# Side-chain recognition between a nanobody and a bacterial protein

The target was a bacterial nucleotide modification associated domain-containing protein.

Target sequence: MKNETQNAPHSPAVAVLCVRDDSIYKSMPECDCYDAARDARSYRGSLPVVAHPPCRLWGNLYKFARAENPDAERALGVWCAGRVQALGGVLEHPAGSKLWPAAGLPYPGERDEFGGWTLAMPQYWLGHLAEKATWFYIVGIGPRDLPPVDLVLGEPSHVVGNAHGKRRADPTYKPTITKSAREATPPRLARWLVDLARQCRKGGEA

Starting nanobody, numbered sequentially along the chain: DVQLQASGGGSVQAGGSLRLSCVASQNILYIPVMGWYRQVPGSQRERVALIAFDSTKYAGSVEGRFTISRDNAKNSIYLQMNNLKPEDSAVYYCRAADNGSYWGQGTQVTVSS

Modelled complex:
């Protein structure tokens, strides 16, 4: 209790919900991570949130997705949206996610009653191997106040899904990204999302 | 779809200046990346300047001479081009990008020796 700060880790500044077991966020001292073993719905703190809820039940092919408890998994997405609304932060999902209508989230170009808005951009610009069209729901900071972003110039090295009609010998060929790599959060994007969420603290919301 | 209208091109002597404008049909406050590209006949369109939020990047050949800016109230971006050189002659295109990519019609810039 006393004098623990001499060798103790720094207090966290951001809660990161629904992270993978091997998540890059776990190496970041300012992040308090909630993975499968530490249920995101157990989060009771007041820190702003970075949320990556599972997306397989929210896509156009949701009827083919297999989840052990689909009602609980869908509820987790709505829960994460509610945490972002209450505490500030960012929720990341694929562009076109059906979580938006289910949780009443604003489409790109709109604002909701929490001052929330959606940024639409590909993760490639923040270090992903493929384009990966993405929606970021943000509460607590406006578009004019986002932290600096360092763009990755050039073309992606990989494609997502069934992007082939090309052979390996074709000079425009790009390999399909693995599912694991597609789902991993690039280090540059993770850093940016944490910086963004820190600026979304309650009381700084415009 | 975002519709873009570029203007401000023209003819100028080397060393001169021009300012290009690009007006968007939709609120650019929510568009993450906008920029300027240029193309000389027979060549690929090349990136000149990008602006993302408060960050800018420039092609090496124009850095220090060109400045991109954004005015969200006017739904516009600009390219201030100073100390123009004959090799800057091209058709200039503005671009808006999010998960899609949207292009304006070009505006011709001609720099004479």
């Amino acid at each position: 209790m006393k004098n623990e700060t001499q060798n103790a880790p720094h207090s966290p500044a951001v809660a990161v919900l629904c992270v993978r077991d091997d998540s890059i966020y776990k190496s970041m001292p300012e992040c308090d991570c909630y993975d499968a073993a530490r249920d995101a719905r157990s989060y009771r703190g007041s820190l702003p949130v970075v949320a990556h809820p599972p997306c397989r039940l929210w896509g156009n092919l949701y009827k083919f997705a297999r989840a052990e408890n689909p009602d609980a998994e869908r509820a987790l997405g709505v829960w994460c949206a509610g945490r972002v609304q209450a505490l500030g932060g960012v929720l990341e999902h694929p562009a076109g996610s059906k979580l938006w209508p289910a949780a009443g989230l604003p489409y790109p170009g709109e604002r909701d009653e929490f001052g929330g808005w959606t940024l639409a951009m590909p993760q490639y610009w923040l270090g992903h191997l493929a384009e990966k069209a993405t929606w970021f729901y943000i509460v607590g900071i406006g578009p004019r106040d986002l932290p600096p972003v360092d763009l990755v110039l050039g073309e992606p090295s990989h494609v997502v899904g069934n992007a082939h009609g090309k052979r390996r010998a074709d000079p425009t060929y790009k390999p399909t990204i693995t599912k694991s790599a597609r789902e991993a959060t690039p280090p540059r994007l993770a850093r940016w999302l944490v910086d963004l969420a820190r600026q979304c603290r309650k009381g700084g919301e415009a | 779809d975002v519709q873009l209208q570029a203007s401000g091109g023209g003819s100028v002597q080397a060393g001169g200046s021009l300012r290009l404008s690009c007006v968007a049909s939709q609120n650019i406050l929510y568009i993450p990346v906008m920029g300027w590209y240029r193309q000389v006949p027979g060549s690929q369109r090349e990136r000149v300047a990008l602006i993302a939020f408060d960050s800018t990047k420039y092609a090496g050949s124009v850095e220090g001479r060109f400045t991109i800016s954004r005015d969200n109230a006017k739904n516009s971006i600009y390219l201030q081009m100073n100390n123009l050189k004959p090799e800057d002659s091209a058709v200039y295109y503005c671009r808006a990008a999010d998960n899609g990519s949207y292009w304006g019609q070009g505006t011709q810039v001609t720099v004479s020796s």

All structures and outcomes described here were computed, not measured.

## Trial 1: L29I, Y30N and D54K

In the binder's CDR1 loop, L29 lay against target P143 and R144, while Y30 rested on target G109, W117 and P143 and hydrogen-bonded to R111. Binder D54, in CDR2, had no consistent partner. The L29I/Y30N/D54K variant was predicted to engage the target far less strongly than the starting design, which was retained.

Isoleucine preserved the leucine's contacts, but the asparagine and lysine only grazed the target. Losing the tyrosine ring was a plausible cause, though not separately tested.

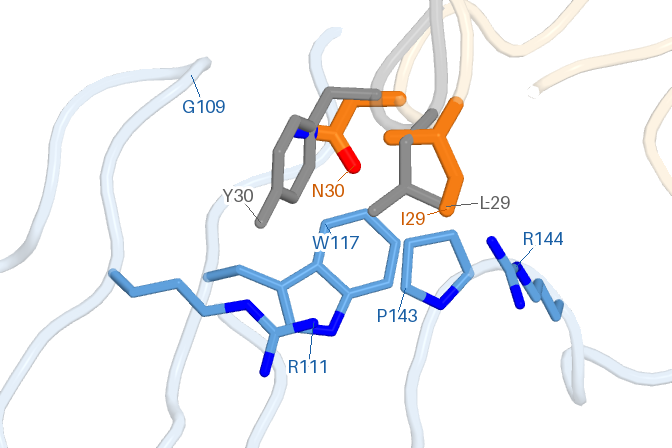
Binder mutations Y30N and L29I, with old side chains gray and new ones orange, beside target G109, R111, W117, P143 and R144 in blue. Here and below, any dashes link polar atoms that lie close in one sampled model; only those that persist from model to model count as bonds in the text.

## Trial 2: L29D, F53G and D98G

Binder L29 bordered target P143 and R144, binder F53 met target L119, L146 and V149, and binder D98, in CDR3, touched target A120. With L29D, F53G and D98G, predicted binding got much worse.

No reliable complex emerged. Stripping two hydrophobic side chains from the interface probably hurt, and the glycines may have loosened their loops.

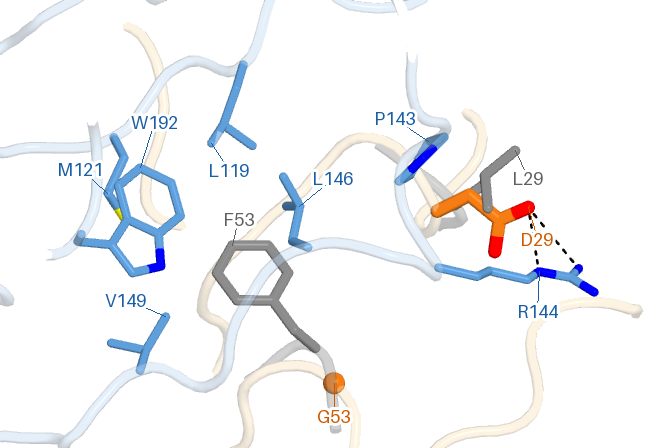
Binder mutations F53G and L29D near target L119, P143, R144, L146 and V149.

## Trial 3: Y30F

This mutation removed the hydroxyl from binder Y30, the hydrogen-bonding partner of target R111. When Y30F was introduced, predicted binding was left essentially unchanged, and tyrosine stayed.

Phenylalanine lost the hydrogen bond but still covered target G109, W117 and P143, suggesting that the ring supplied most of this position's value.

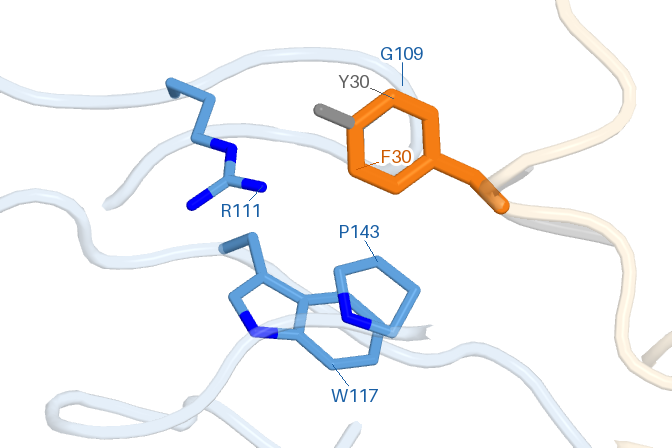
Binder mutation Y30F with target G109, R111, W117 and P143.

## Trial 4: D54S and A97M

Binder D54 lacked a stable contact, and binder A97 sat against W125 in a target helix. The predicted effect of D54S and A97M on binding was favorable, and the variant became the best design so far.

The serine brushed target L146 and P148, the methionine lay on target W125, and binder D98 eased away from target A120. A longer, flexible side chain may have covered the indole better, or removing a charge beside nonpolar residues may have helped. Neither mutation was tested alone.

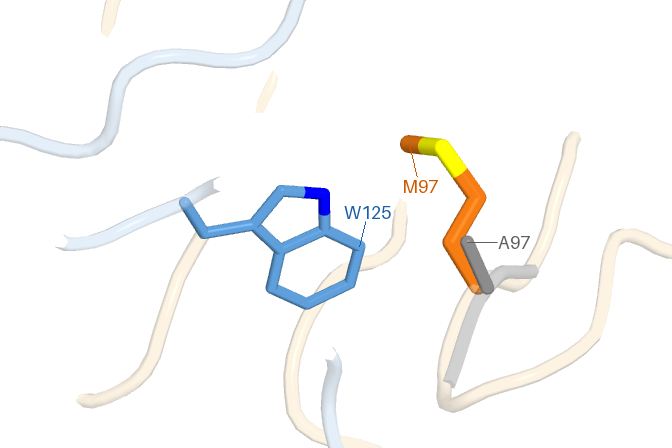
Binder mutation A97M beside target W125.

## Trial 5: Y30W

This trial enlarged the ring of binder Y30, which occupied the site formed by target G109, R111, W117 and P143. The binder with Y30W was expected to bind less avidly than the best design so far.

Tryptophan touched all four residues but made no hydrogen bond to target R111. Since phenylalanine had surrendered that bond without penalty, the indole's size or shape was the likelier problem.

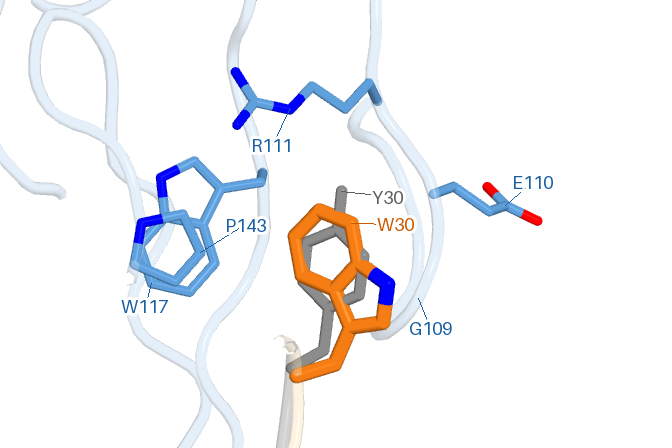
Binder mutation Y30W among target G109, E110, R111, W117 and P143.

## Trial 6: Y30L, F53L and M97A

In the best design so far, binder F53 contacted target L119, M121, L146, V149 and W192, while binder Y30 and M97 faced target W117 and W125, respectively. Engineering in Y30L, F53L and M97A gave the target a looser predicted partner.

Binder L30 kept the tyrosine's packing partners without its hydrogen bond, and the alanine still reached target W125. Binder L53 met target M121, L151 and W192 but lost L119, L146 and V149. The smaller side chains probably filled their sites less completely.

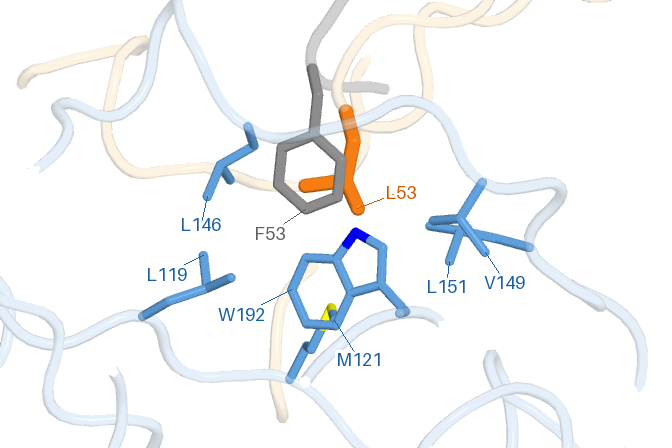
Binder mutation F53L with target L119, M121, L146, V149, L151 and W192.

## Trial 7: Y30T and N99G

Binder N99 lay along target strand residues A120, M121 and A133 and hydrogen-bonded to the backbone of T134. Binder Y30 covered target W117 and its neighbors. The Y30T/N99G variant was predicted to engage the target far less strongly than the best design so far.

The binder could not be placed with confidence, perhaps because CDR1 and CDR3 had each lost an anchor.

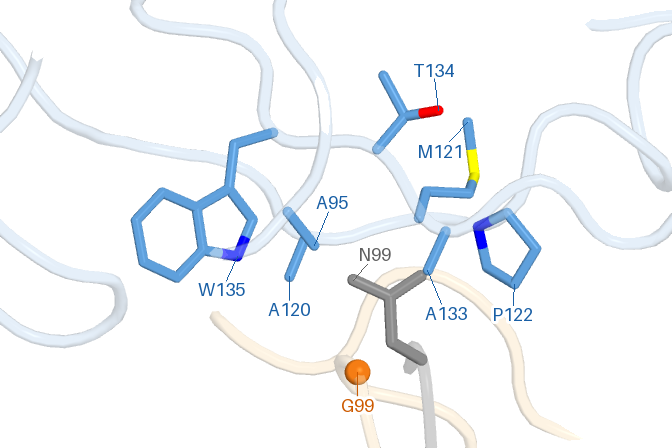
Binder mutation N99G near target A120, M121, A133 and T134.

## Trial 8: Y30F, S54T and D98Y

Binder Y30 hydrogen-bonded to target R111, whereas binder S54 only skimmed target L146 and P148, and binder D98 lightly touched target A120, M121, P122 and W125. With Y30F, S54T and D98Y, modelled binding got much worse.

No dependable binding geometry was found. Y30F alone had been neutral in the starting design, so suspicion fell on the other two mutations or on the combination.

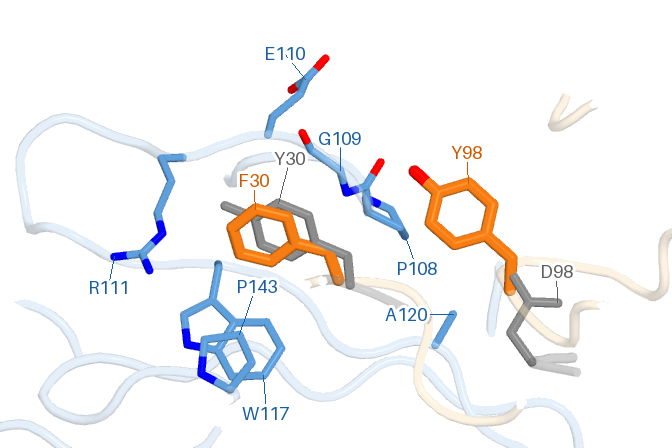
Binder mutations Y30F and D98Y with target G109, R111, W117, A120 and P143.

## Trial 9: Y30Q and D98H

Binder Y30 pressed against target G109, W117 and P143, while binder D98 sat loosely beside target A120. When Y30Q and D98H were introduced into the best design so far, predicted binding was greatly weakened.

The complex was too uncertain for its contacts to be read. Loss of the aromatic ring, the aspartate or both could have been responsible.

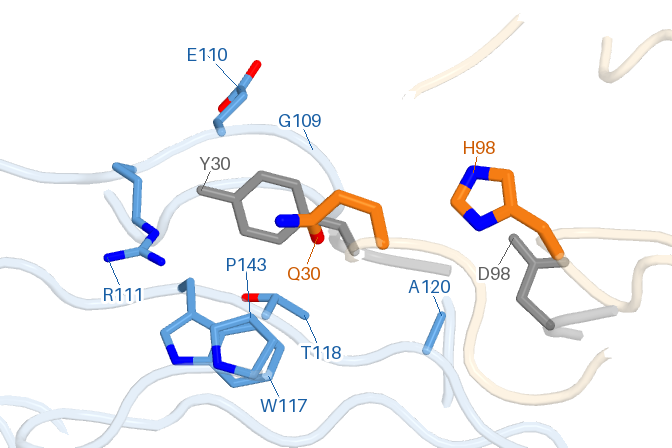
Binder mutations Y30Q and D98H near target G109, R111, W117, A120 and P143.

## Trial 10: L29I and D98E

These conservative mutations altered binder L29, which touched target P143 and R144, and binder D98, at the edge of target A120. The computed effect of L29I and D98E on binding was strongly detrimental.

Isoleucine held only target P143, while glutamate made firmer contact with target A120. Such small shifts did not explain so large a loss, but preserving charge and hydrophobic character was evidently not enough.

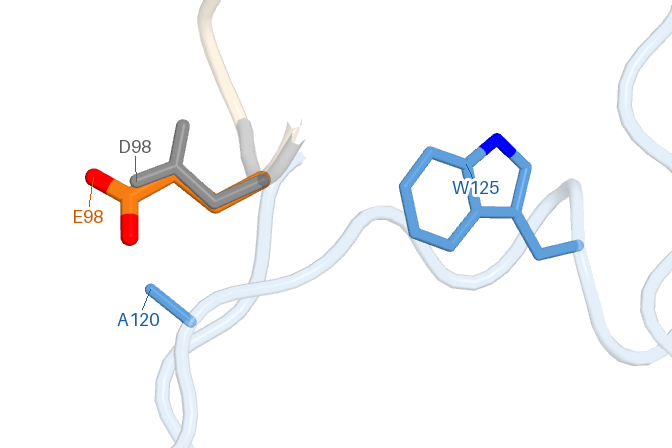
Binder mutation D98E beside target A120 and W125.

## Trial 11: L29I, F53W and S55M

Binder L29 adjoined target P143 and R144, binder F53 occupied the hydrophobic patch around target L146 and W192, and binder S55 scarcely reached target P148. The binder with L29I, F53W and S55M was expected to bind more avidly than the best design so far, and all three mutations were carried forward.

Isoleucine kept both of the leucine's partners. Tryptophan contacted target M121, R144, L146, L151 and W192 and hydrogen-bonded to the backbone of P147, while methionine settled on target P148 and V149. An indole offers a broad nonpolar face and an NH donor, which plausibly suited this greasy patch with its accessible backbone. The credit, however, could not be divided among the mutations.

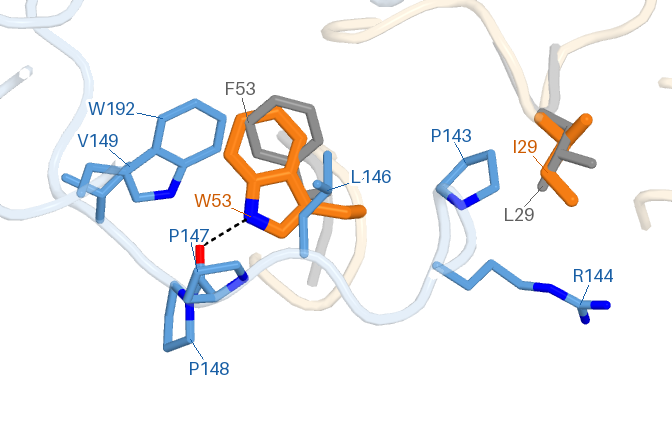
Binder mutations F53W and L29I with target P143, R144, L146, P147 and W192.

## Trial 12: D98L

In the updated design, binder D98 again rested on target A120. Engineering in D98L gave the target a much looser predicted partner.

Leucine made only glancing contact with target A120, M121, P122 and W125, although binder N99 gained a hydrogen bond to the backbone of target M121. The aspartate mattered more than its contacts suggested, possibly because its short, charged side chain helped shape CDR3.

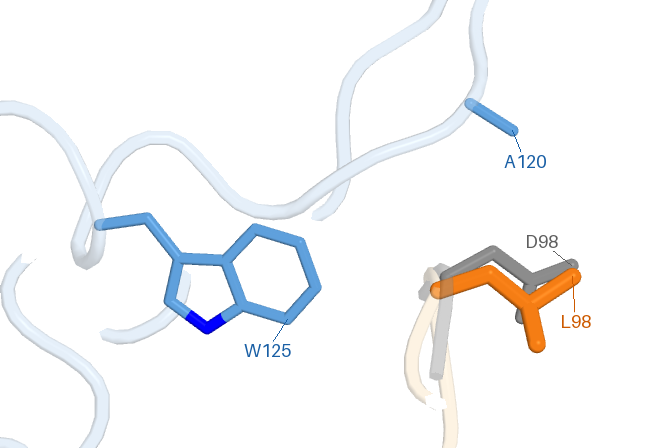
Binder mutation D98L beside target A120 and W125.

## Trial 13: Y30H, L50I and D98N

Binder Y30 spanned target G109, R111, W117 and P143, while binder L50 and D98 touched target L153 and A120, respectively. The Y30H/L50I/D98N variant was predicted to engage the target far less strongly than the best design so far.

Histidine lost target P143 and the bond to R111, isoleucine kept target L153, and asparagine hardly touched the target. A smaller, more polar ring and the missing carboxylate could both have contributed.

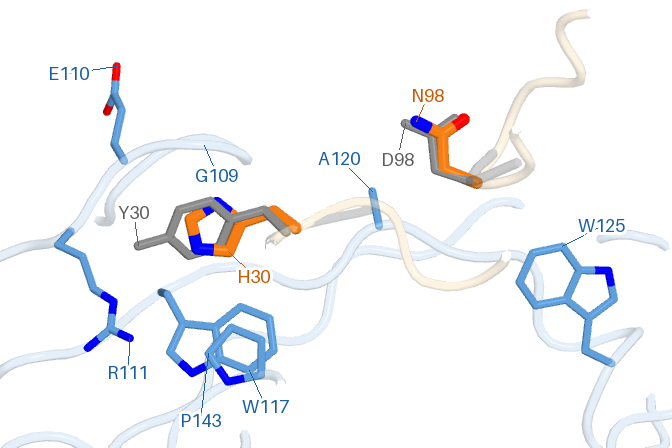
Binder mutations Y30H and D98N with target G109, R111, W117, A120, W125 and P143.

## Trial 14: Y30L and M55S

Binder Y30 filled its site beside target W117, and binder M55 lay across target P148 and V149. With Y30L and M55S, predicted binding got much worse.

Leucine retained only target W117, and serine found no lasting partner. Binder W53, though unchanged, gained target L119 but lost L151, W192 and its hydrogen bond to P147. The methionine may therefore have helped position its neighbor, although the accompanying CDR1 mutation left this uncertain.

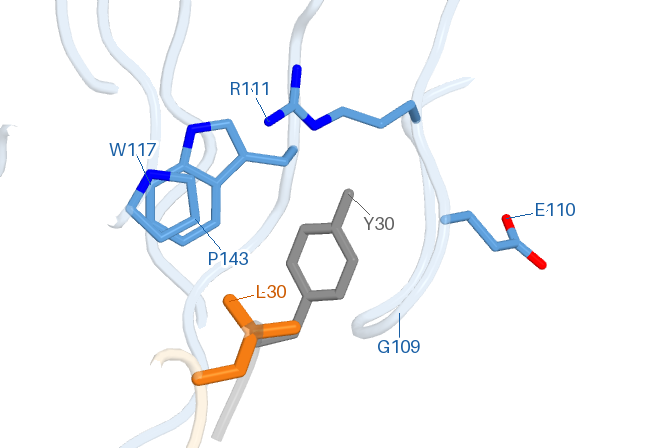
Binder mutation Y30L among target G109, E110, R111, W117 and P143.

## Trial 15: D98F

An aromatic ring replaced the carboxylate of binder D98, next to target A120. When D98F was introduced into the best design so far, predicted binding was weakened.

Phenylalanine merely brushed target A120, M121, P122 and W125, and binder P32 lost contact with target M121. The penalty was smaller than with leucine, but again a hydrophobic side chain seemed to find no pocket that would repay the loss of aspartate.

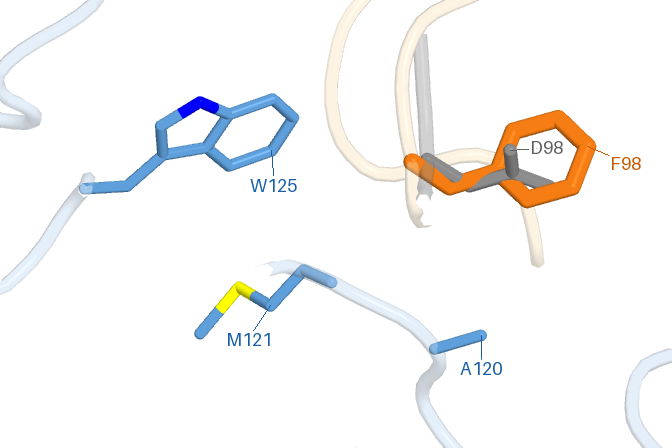
Binder mutation D98F near target A120, M121 and W125.

## Trial 16: I29Q, V33Y and M97L

Binder I29 met target P143 and R144. Binder V33 and M97 shared target W125, with the valine also touching target L153. The predicted effect of I29Q, V33Y and M97L on binding was severely detrimental.

The variant had no convincing placement on the target. Tyrosine may have crowded a space suited to valine, but the other mutations could not be excluded.

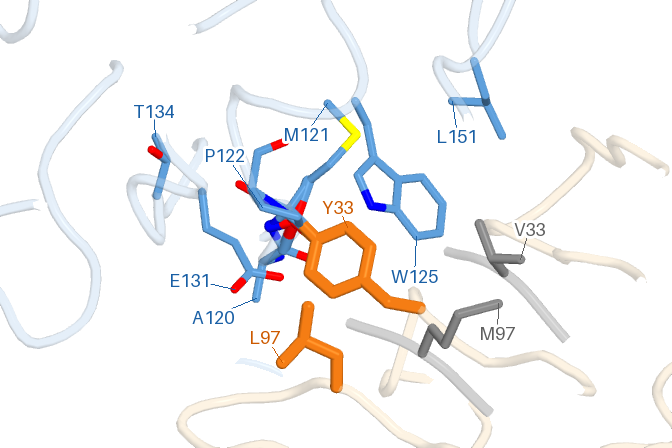
Binder mutations V33Y and M97L with target M121, P122, W125, E131 and L151.

## Trial 17: W53S, K57Y and N99L

Binder W53 and N99 hydrogen-bonded to the target backbone at P147 and T134, respectively, while binder K57 made slight contact with target D150. The binder with W53S, K57Y and N99L was expected to bind far less avidly than the best design so far.

No trustworthy complex resulted. The mutations removed a large hydrophobic surface and both side chains that made those backbone bonds, a likely explanation.

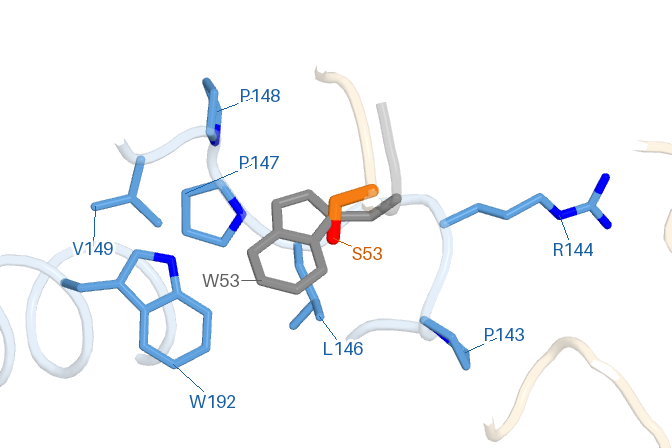
Binder mutation W53S, with the variant laid onto the earlier design's pose, near target R144, L146, P147 and W192.

## Trial 18: L50Y

Binder L50, in CDR2, lay against L153 in a target loop. Engineering in L50Y gave the target a tighter predicted partner, and the mutation was kept.

Tyrosine remained on target L153, which binder framework residue R47 now contacted too. The gain belonged to this single mutation, perhaps because the broad ring and the arginine enclosed the target leucine more fully.

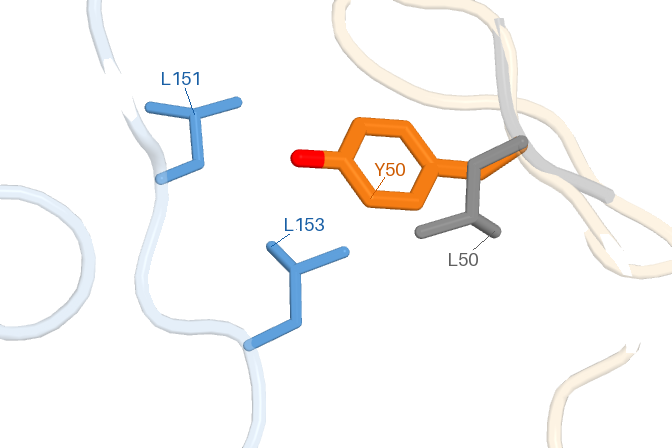
Binder mutation L50Y beside target L151 and L153.

## The resulting design

The best design overall came from trial 18 and carried L29I, L50Y, F53W, D54S, S55M and A97M. It was predicted to bind far better than the starting nanobody, through a confidently modelled interface.

Final sequence: DVQLQASGGGSVQAGGSLRLSCVASQNIIYIPVMGWYRQVPGSQRERVAYIAWSMTKYAGSVEGRFTISRDNAKNSIYLQMNNLKPEDSAVYYCRAMDNGSYWGQGTQVTVSS

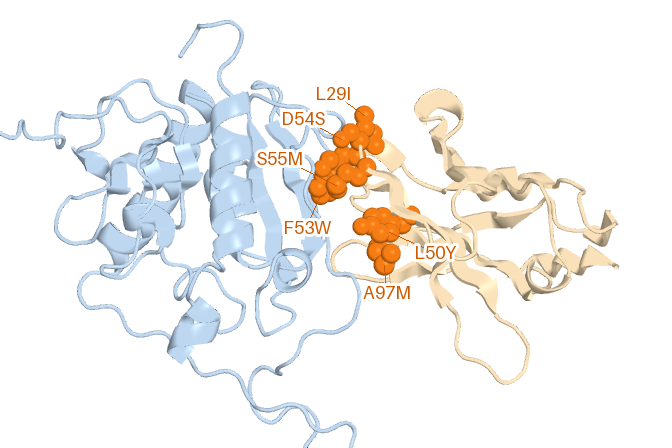
The whole final complex, with the target pale blue, the binder pale orange and the side chains that differ from the start as orange spheres.

## What the target wanted from a binder

In CDR1, the predictions favored a six-membered aromatic ring at binder position 30, against target G109, W117 and P143. Its hydroxyl appeared dispensable, tryptophan did worse, and every combination with a smaller or nonaromatic replacement lost ground. Leucine or isoleucine at binder position 29 covered target P143 and R144.

In CDR2, they favored large, mostly nonpolar side chains along the target loop from L146 to L153: tyrosine at binder position 50, and tryptophan at 53 together with methionine at 55. In the final model, the tryptophan hydrogen-bonded to the backbone of target L146 and P147, and binder K57 formed a salt bridge with target D150.

Around target W125, the favored design placed nonpolar binder residues P32, V33 and M97, the last adopted together with S54. It also kept binder N99, bonded to the backbone of target T134, and binder D98, for which every variant with a replacement did worse despite the aspartate's modest contacts. Overall, the predictions argued against replacing that aspartate, shrinking the aromatic anchors or removing several contacts at once.